The target is a PRC-barrel domain-containing protein from Caulobacterales, possibly just one domain of it: MTDDDIPILSAPPPEHWDESFAQGLVGKIMLVNLTFLDAEGELEGREAFYGVVITADAEEGILLDLLGPQDGDTTTLPPQTSNIVAAAPGLYPLTDGETVENPDFLSSWTIAGPEEPANDPE

The starting binder is a 123-residue nanobody: QVQLQESGGGLVQAGGSLRLSCAASGRTSRTDVMGWFRQAPGKEREFVTAIYLVVGYANYADSVKGRFTISRDNAKNTAYLQMNSLKPEDTAVYYCAGGPLTSGYSPDDYDYWGQGTQVTVSS

Backbone model:
Amino acid sequence: MTDDDIPILSAPPPEHWDESFAQGLVGKIMLVNLTFLDAEGELEGREAFYGVVITADAEEGILLDLLGPQDGDTTTLPPQTSNIVAAAPGLYPLTDGETVENPDFLSSWTIAGPEEPANDPE
Amino acid sequence: QVQLQESGGGLVQAGGSLRLSCAASGRTSRTDVMGWFRQAPGKEREFVTAIYLVVGYANYADSVKGRFTISRDNAKNTAYLQMNSLKPEDTAVYYCAGGPLTSGYSPDDYDYWGQGTQVTVSS
């Protein structure tokens, strides 16, 4: 790579989006793990659901057709691939002791608790 | 495009109860979180509660924990806010909001908003 070339640059995927990885998700089973934190940053709750990836789009996000307890529903994950990893074979827990067998991918999301409201210093 | 319509506001005595509803229409599959915010005169819009529609998990602001309960009926595309043990400081316009899975506690996280419904709690 030298300064005497002026290549036409394609923009890299913004905000941790890998397009080729994202297209590899389509048709696969994704388990989604949600971690809820309280205002002190301590674990408040965990939830999980899973579905088939229908589309993966850098603008619209990752559309899932849900399975298991949520069969018949859909949801769209924000357009981010950096928190998605391949799942090792096995049984993975859902809410309330149910399991899913051999999902293809795991996605992890952490939702922080409400910040404290502004206080009057009186 | 999602449209949200609140109902159920009104005037109530301190210690009383109200139930708010928020009906969603349009492309409701684009809404993973439904929440309630409120705005008292001269104050910023503040988070009250939200429910994650797929899993039913709910979060609450500390000021309403134990008194308010959010629920949903996905078949009706409707979220409900049961408000018990109301106090004068709960007086505000209550706004329903809808947004993606990453919606948190900031109004800026939410894409769709209702018109608001007035709740007035008299002492």

The site combines β-strands with neighbouring loops. The nanobody's CDR1 lies by target Glu60 and Thr75. CDR2 covers target Phe36, Phe49 and Leu66, beside the acidic Glu44 and Glu47. CDR3 reaches target Leu34, Pro78, Trp109 and the stretch from Ile111 to Pro114.

Residues are numbered sequentially along each chain, without an antibody numbering scheme. Nothing here has been measured: the structures and binding outcomes are all predictions. Each round makes swaps in the binder and is compared with the reference, the best design so far.

## Round 1: CDR2 and CDR3

Tyr57 goes to Asp, Leu101 to Phe, Thr102 to Ser and Tyr105 to Pro. The set is predicted to be severely damaging and is dropped.

No reliable complex emerges, so only the old contacts can guide us. Tyr57 hydrogen-bonds to target Glu44 and rests against Glu47, where aspartate would probably be repelled. Leu101 and Thr102 lean on target Pro78 and Trp109, and Tyr105 covers target Ala112 to Pro114. The blame cannot be assigned to one swap.

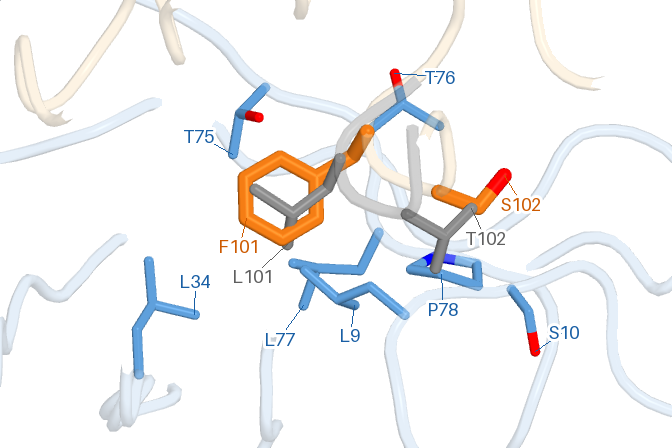
Leu101 to Phe and Thr102 to Ser near target Leu34 and Pro78, with old side chains in gray, new ones in orange and target residues in blue. Throughout, dashed lines are the polar contacts of just the one model drawn; the text counts only contacts that most of the models share.

## Round 2: positions 30 and 52

With Arg30 to Val and Tyr52 to Gly, computed binding goes down sharply. The starting design remains the reference.

Arg30 had a salt bridge to target Glu60, and Tyr52 lay against target Phe36 and Ile111. The variant has no convincing placement, but replacing an aromatic ring with glycine plausibly leaves that hydrophobic patch uncovered.

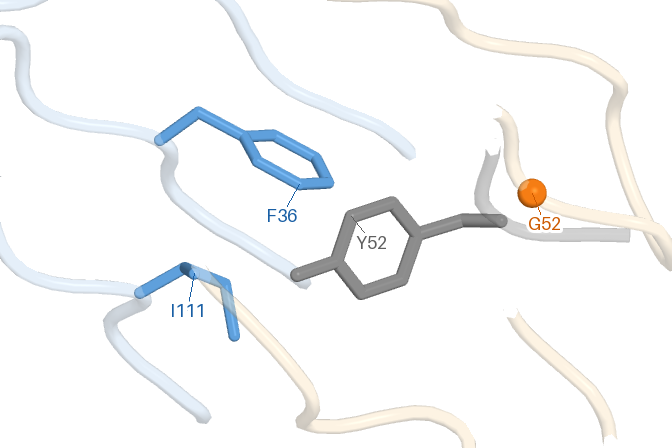
Tyr52 to Gly beside target Phe36 and Ile111.

## Round 3: positions 59 and 109

Swapping Asn59 to Thr and Asp109 to Glu is predicted to be advantageous, and both enter the reference.

Asn59 only grazed target Phe36 and Glu44, whereas threonine hydrogen-bonds to Glu44, a natural partner for a hydroxyl. Binder position 109 makes no lasting contact in either form. The new bond may help, though neither swap is tested alone.

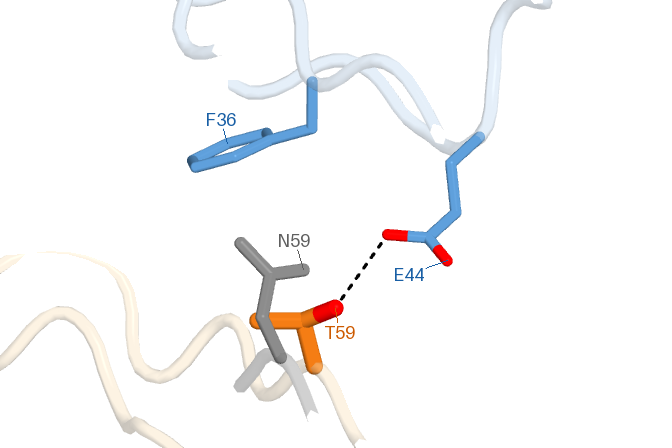
Asn59 to Thr near target Phe36 and Glu44.

## Round 4: all three loops

Asp32 to Asn, Tyr52 to Leu, Ser103 to Tyr and Tyr105 to Ile give what is expected to be a much weaker binder. The reference stands.

Asn32 adds a hydrogen bond to the backbone of target Thr76. Leu52 keeps target Phe36 but loses Ile111, while Tyr103 now lies against both. Ile105 sits further along, on target Pro114 and Glu115. The binder shifts, and Thr59 loses its bond to target Glu44. The new ring may compete for the space Tyr52 filled.

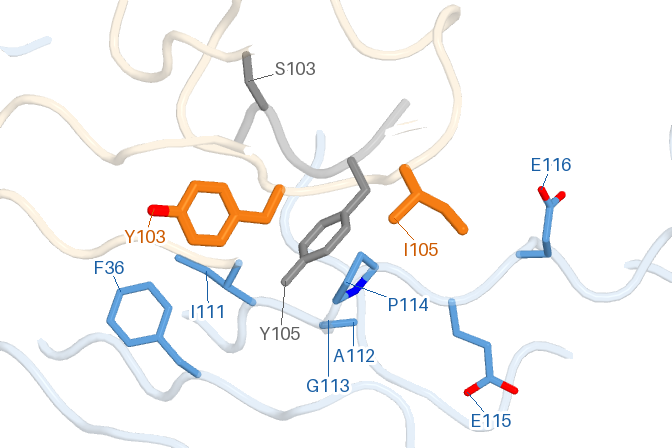
Tyr105 to Ile and Ser103 to Tyr near target Phe36, Ile111 and Pro114.

## Round 5: position 32

On its own, Asp32 to Asn is predicted to be helpful, and it is carried forward.

Asparagine keeps the hydrogen bond to target Thr75 and adds one to the Thr76 backbone. Its amide can donate hydrogen bonds, which a charged aspartate cannot, and that probably suits this strand. Binder Arg30 and Leu101 also gain packing on target Thr76 and Pro78, respectively, although Thr59 lets go of target Glu44. A useful swap was evidently hidden in round 4.

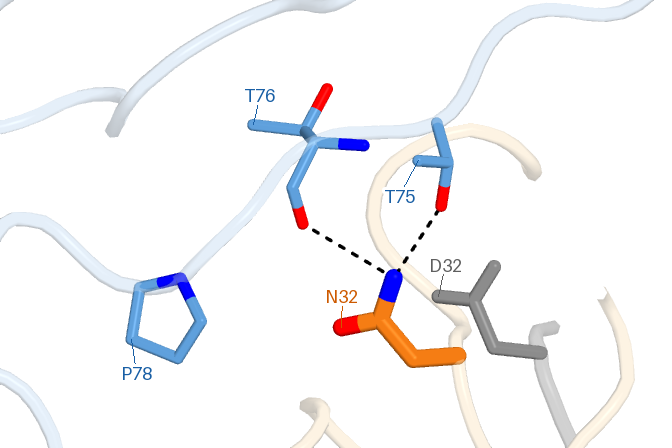
Asp32 to Asn beside target Thr75, Thr76 and Pro78.

## Round 6: positions 32 and 107

Returning Asn32 to Asp while changing Pro107 to Glu scores below the reference, so Asn32 stays.

The bond to the target's Thr76 backbone disappears, along with the packing gained in round 5. Binder Thr59 and Lys65 regain contacts with target Glu44, apparently without compensating. Position 107 has no steady contact either way, and the result fits a preference for asparagine at 32.

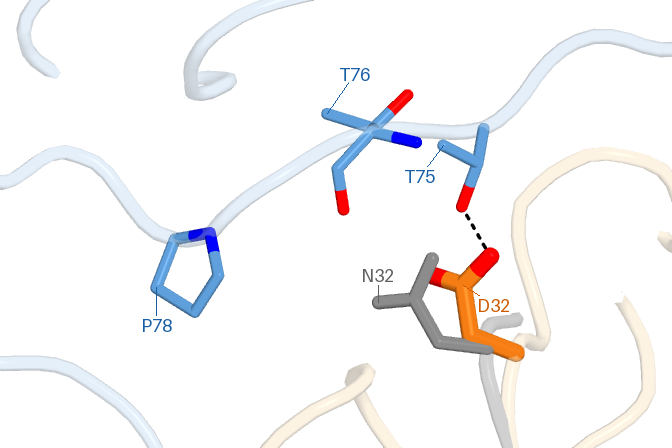
Asn32 to Asp beside target Thr75, Thr76 and Pro78.

## Round 7: positions 101 and 103

Leu101 to Lys with Ser103 to Pro is predicted to be very harmful. Neither is kept.

Leu101 sat among target Leu34, Pro78 and Trp109, a nonpolar spot where burying a charge should be costly. Ser103 only brushed target Ile111, but proline could distort the loop. With no trustworthy model of this complex, both explanations remain open.

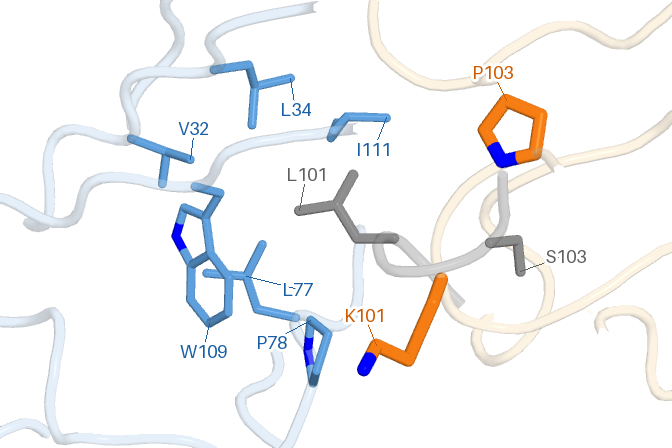
Leu101 to Lys and Ser103 to Pro near target Leu34, Pro78, Trp109 and Ile111.

## Round 8: positions 30, 59, 102 and 104

The swaps are Arg30 to Ile, Thr59 to Asn, Thr102 to Ser and Gly104 to Tyr. Computed binding goes up, and all four pass into the reference.

Ile30 gives up the salt bridge to target Glu60 but still packs against Thr76, and binder Ser29 settles onto target Thr75. Tyr104 spreads across target Ile111 to Pro114, which glycine hardly reached. Ser102 loses contact with target Trp109, and Asn59 touches the target only lightly. Closer CDR1 packing and the new ring are both candidates for the gain.

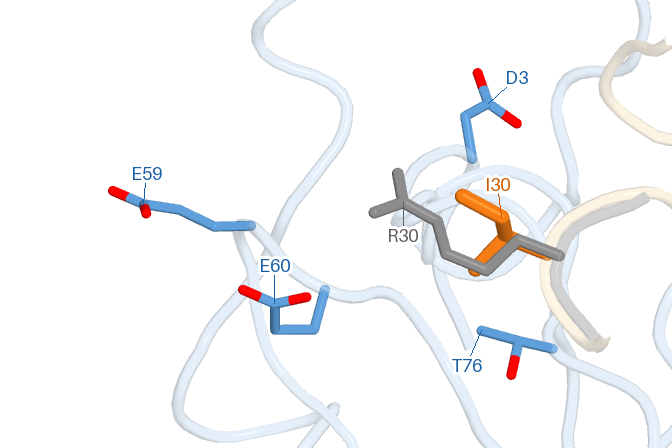
Arg30 to Ile near target Glu60 and Thr76.

## Round 9: position 59

Asn59 to Lys is predicted to be tolerated, with no clear gain, so asparagine stays.

Lysine turns a glancing contact into a salt bridge with target Glu44. The attraction may be offset by the cost of shedding water and immobilizing a long side chain.

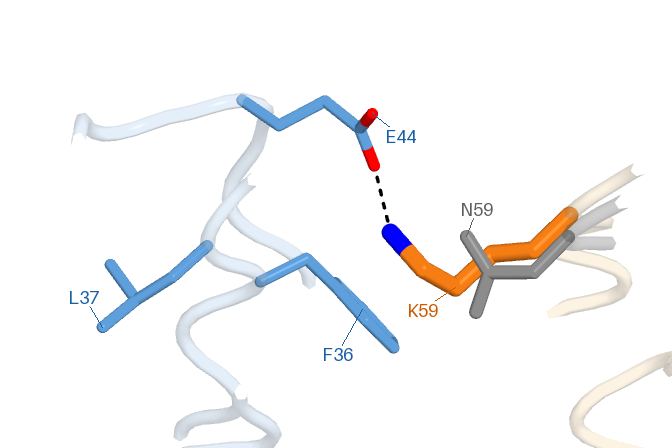
Asn59 to Lys near target Phe36 and Glu44.

## Round 10: positions 29 and 30

Ser29 to Ala and Ile30 to Ser score far below the reference and are discarded.

Ser29 packed against target Thr75 and held Thr76 through two hydrogen bonds, one of them backbone to backbone. Alanine keeps only that backbone bond. Ser30 scarcely reaches target Thr76, and binder Arg27 loses its salt bridge to target Glu60. Trimming both side chains seems to loosen CDR1 as a whole.

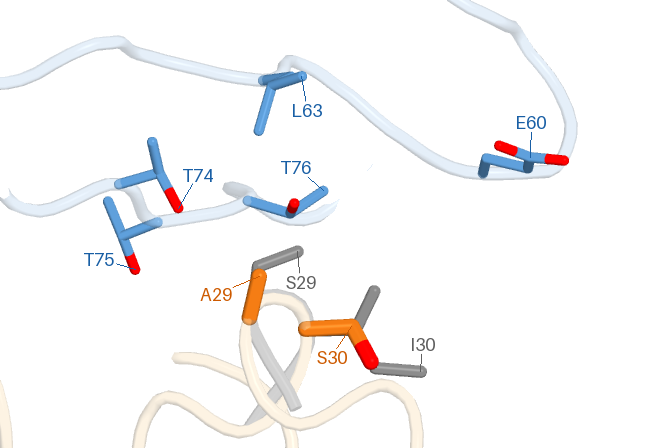
Ser29 to Ala and Ile30 to Ser near target Glu60, Thr75 and Thr76.

## Round 11: position 104

Taking Tyr104 back to Gly is predicted to be harmless. With nothing gained, the reference keeps its tyrosine.

Packing along target Ile111 to Pro114 shrinks to a light touch on Ile111, so the contacts do not explain the even result. It suggests that the gain in round 8 came mainly from the other swaps.

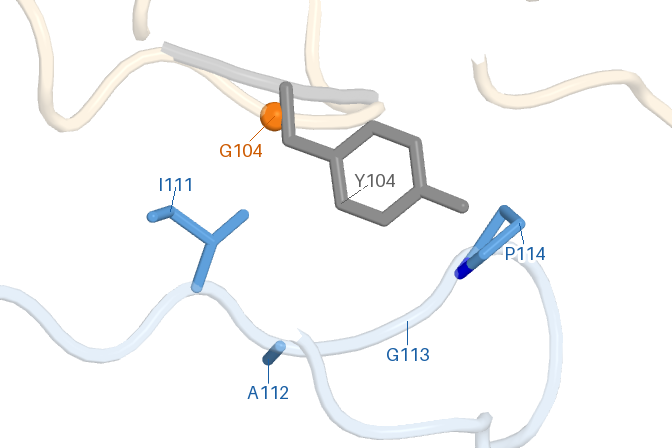
Tyr104 to Gly beside target Ile111, Ala112, Gly113 and Pro114.

## Round 12: positions 29 and 59

Changing Ser29 to His and Asn59 to Ser is expected to make a weaker binder, and the pair is set aside.

His29 preserves both hydrogen bonds to target Thr76 but no longer packs against Thr75. Ser59 just skims target Glu44, and binder Tyr104 slips off target Pro114. Since position 59 has accepted varied residues, a poorer fit at 29 is the likelier cause.

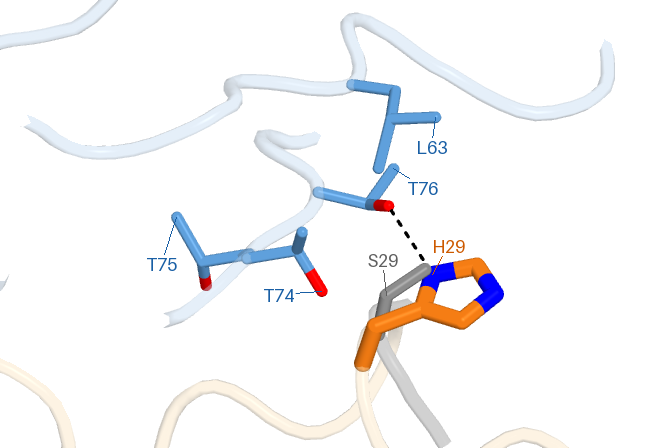
Ser29 to His near target Leu63, Thr75 and Thr76.

## Round 13: positions 29, 30, 57 and 104

Ser29 becomes Ile, Ile30 becomes Val, Tyr57 becomes Arg and Tyr104 becomes Thr. Computed binding goes down, leaving the reference as it was.

Ile29 holds none of serine's contacts, Val30 moves to target Leu77 and Pro78, and binder Arg27 again parts from target Glu60. Arg57 keeps the packing on target Phe36 and Glu47 and forms a salt bridge with Glu44. Thr104 makes only faint contact. The displaced CDR1 is a reasonable suspect, and it may mask any benefit from arginine.

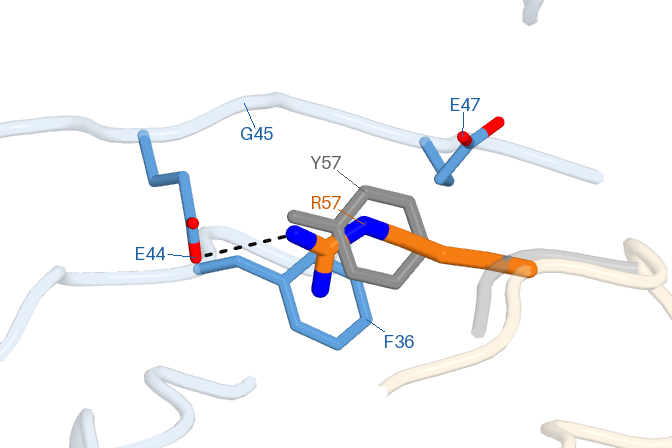
Tyr57 to Arg near target Phe36, Glu44 and Glu47.

## Round 14: position 105

Tyr105 to Gly scores level with the reference and is not adopted.

The ring was packing only against target Pro114, which glycine hardly touches. Binder Tyr104 also covers that proline in the reference, which may make the second ring dispensable.

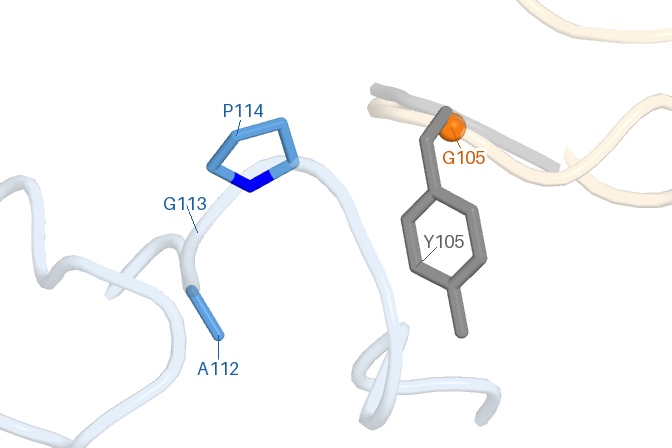
Tyr105 to Gly beside target Ala112, Gly113 and Pro114.

## Round 15: CDR1 and position 57

Together, Ser29 to His, Ile30 to Leu, Asn32 to Thr and Tyr57 to Asn are predicted to be highly damaging. None is retained.

His29 packs against target Leu63 and Thr74 instead of Thr75, while still bonding to Thr76, which Leu30 also contacts. Thr32 loses both of asparagine's hydrogen bonds. Asn57 keeps target Phe36 but loses Glu44 and Glu47. Weakening two loops at once could account for the size of the drop.

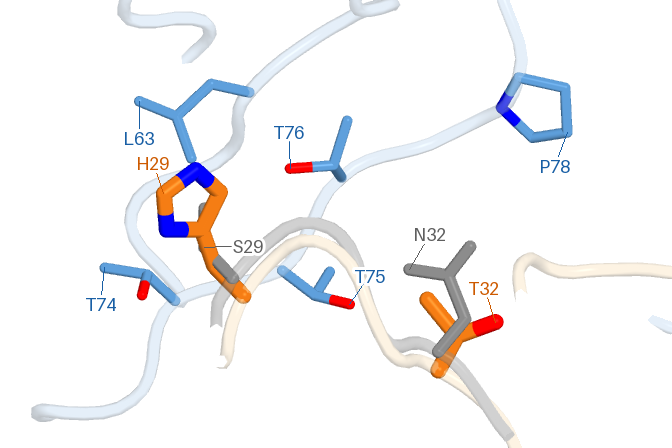
Ser29 to His and Asn32 to Thr near target Leu63, Thr74, Thr75 and Thr76.

## Round 16: position 30

Ile30 to Val is predicted to be tolerated but no better, so isoleucine stays.

Valine is one carbon smaller and still packs against target Thr76. A branched nonpolar side chain seems sufficient here, which points suspicion in rounds 2 and 13 toward the accompanying swaps.

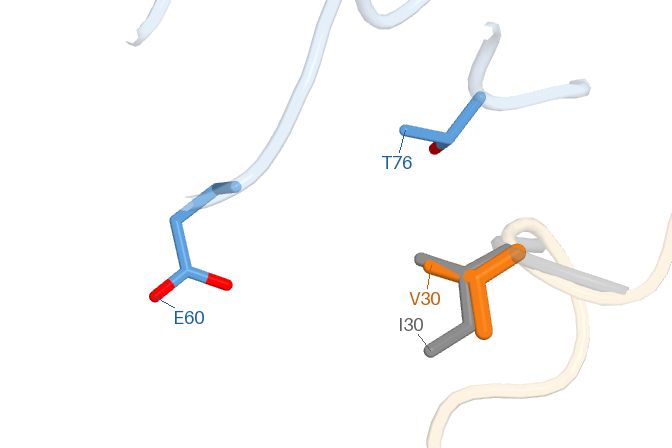
Ile30 to Val near target Glu60 and Thr76.

## What this target wants

The best design is the reference from round 8: QVQLQESGGGLVQAGGSLRLSCAASGRTSITNVMGWFRQAPGKEREFVTAIYLVVGYANYADSVKGRFTISRDNAKNTAYLQMNSLKPEDTAVYYCAGGPLSSYYSPDEYDYWGQGTQVTVSS

It differs from the start by Arg30 to Ile, Asp32 to Asn, Thr102 to Ser, Gly104 to Tyr and Asp109 to Glu. It is expected to be a much stronger binder, and its interface is modelled with confidence.

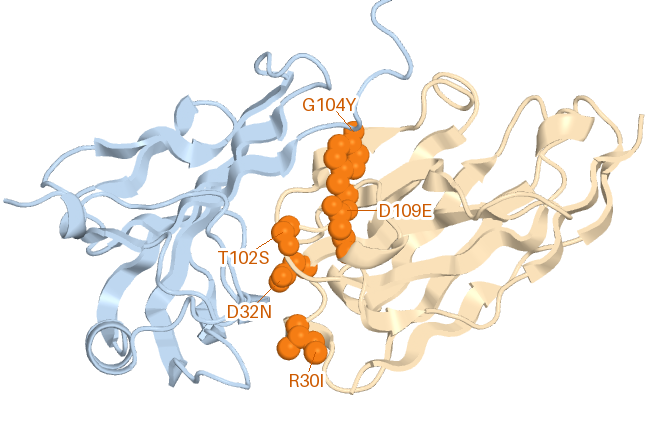
The whole final complex, with the target in pale blue, the binder in pale orange and side chains that differ from the start as orange spheres.

The predictions favor a CDR1 fitted closely to target Thr75 and Thr76: a small hydroxyl at binder position 29, isoleucine or valine at 30, and asparagine at 32, the one gain isolated by a single swap. Binder Arg27 adds a salt bridge to target Glu60.

Elsewhere they favor keeping binder Tyr52 on target Phe36 and Ile111, Tyr57 between Phe36 and the glutamates, and Leu101 against Leu34, Pro78 and Trp109, although these were only changed in combination. Binder Val54 and Val55 cover target Phe49 and were never varied. Position 59 is permissive, and either Tyr104 or Tyr105 can be removed singly.

The predictions argue against bulk at binder position 29, stripping 29 and 30 together, shrinking 52 or 57, and putting a charge at 101. An extra salt bridge or a broader contact does not by itself promise better computed binding.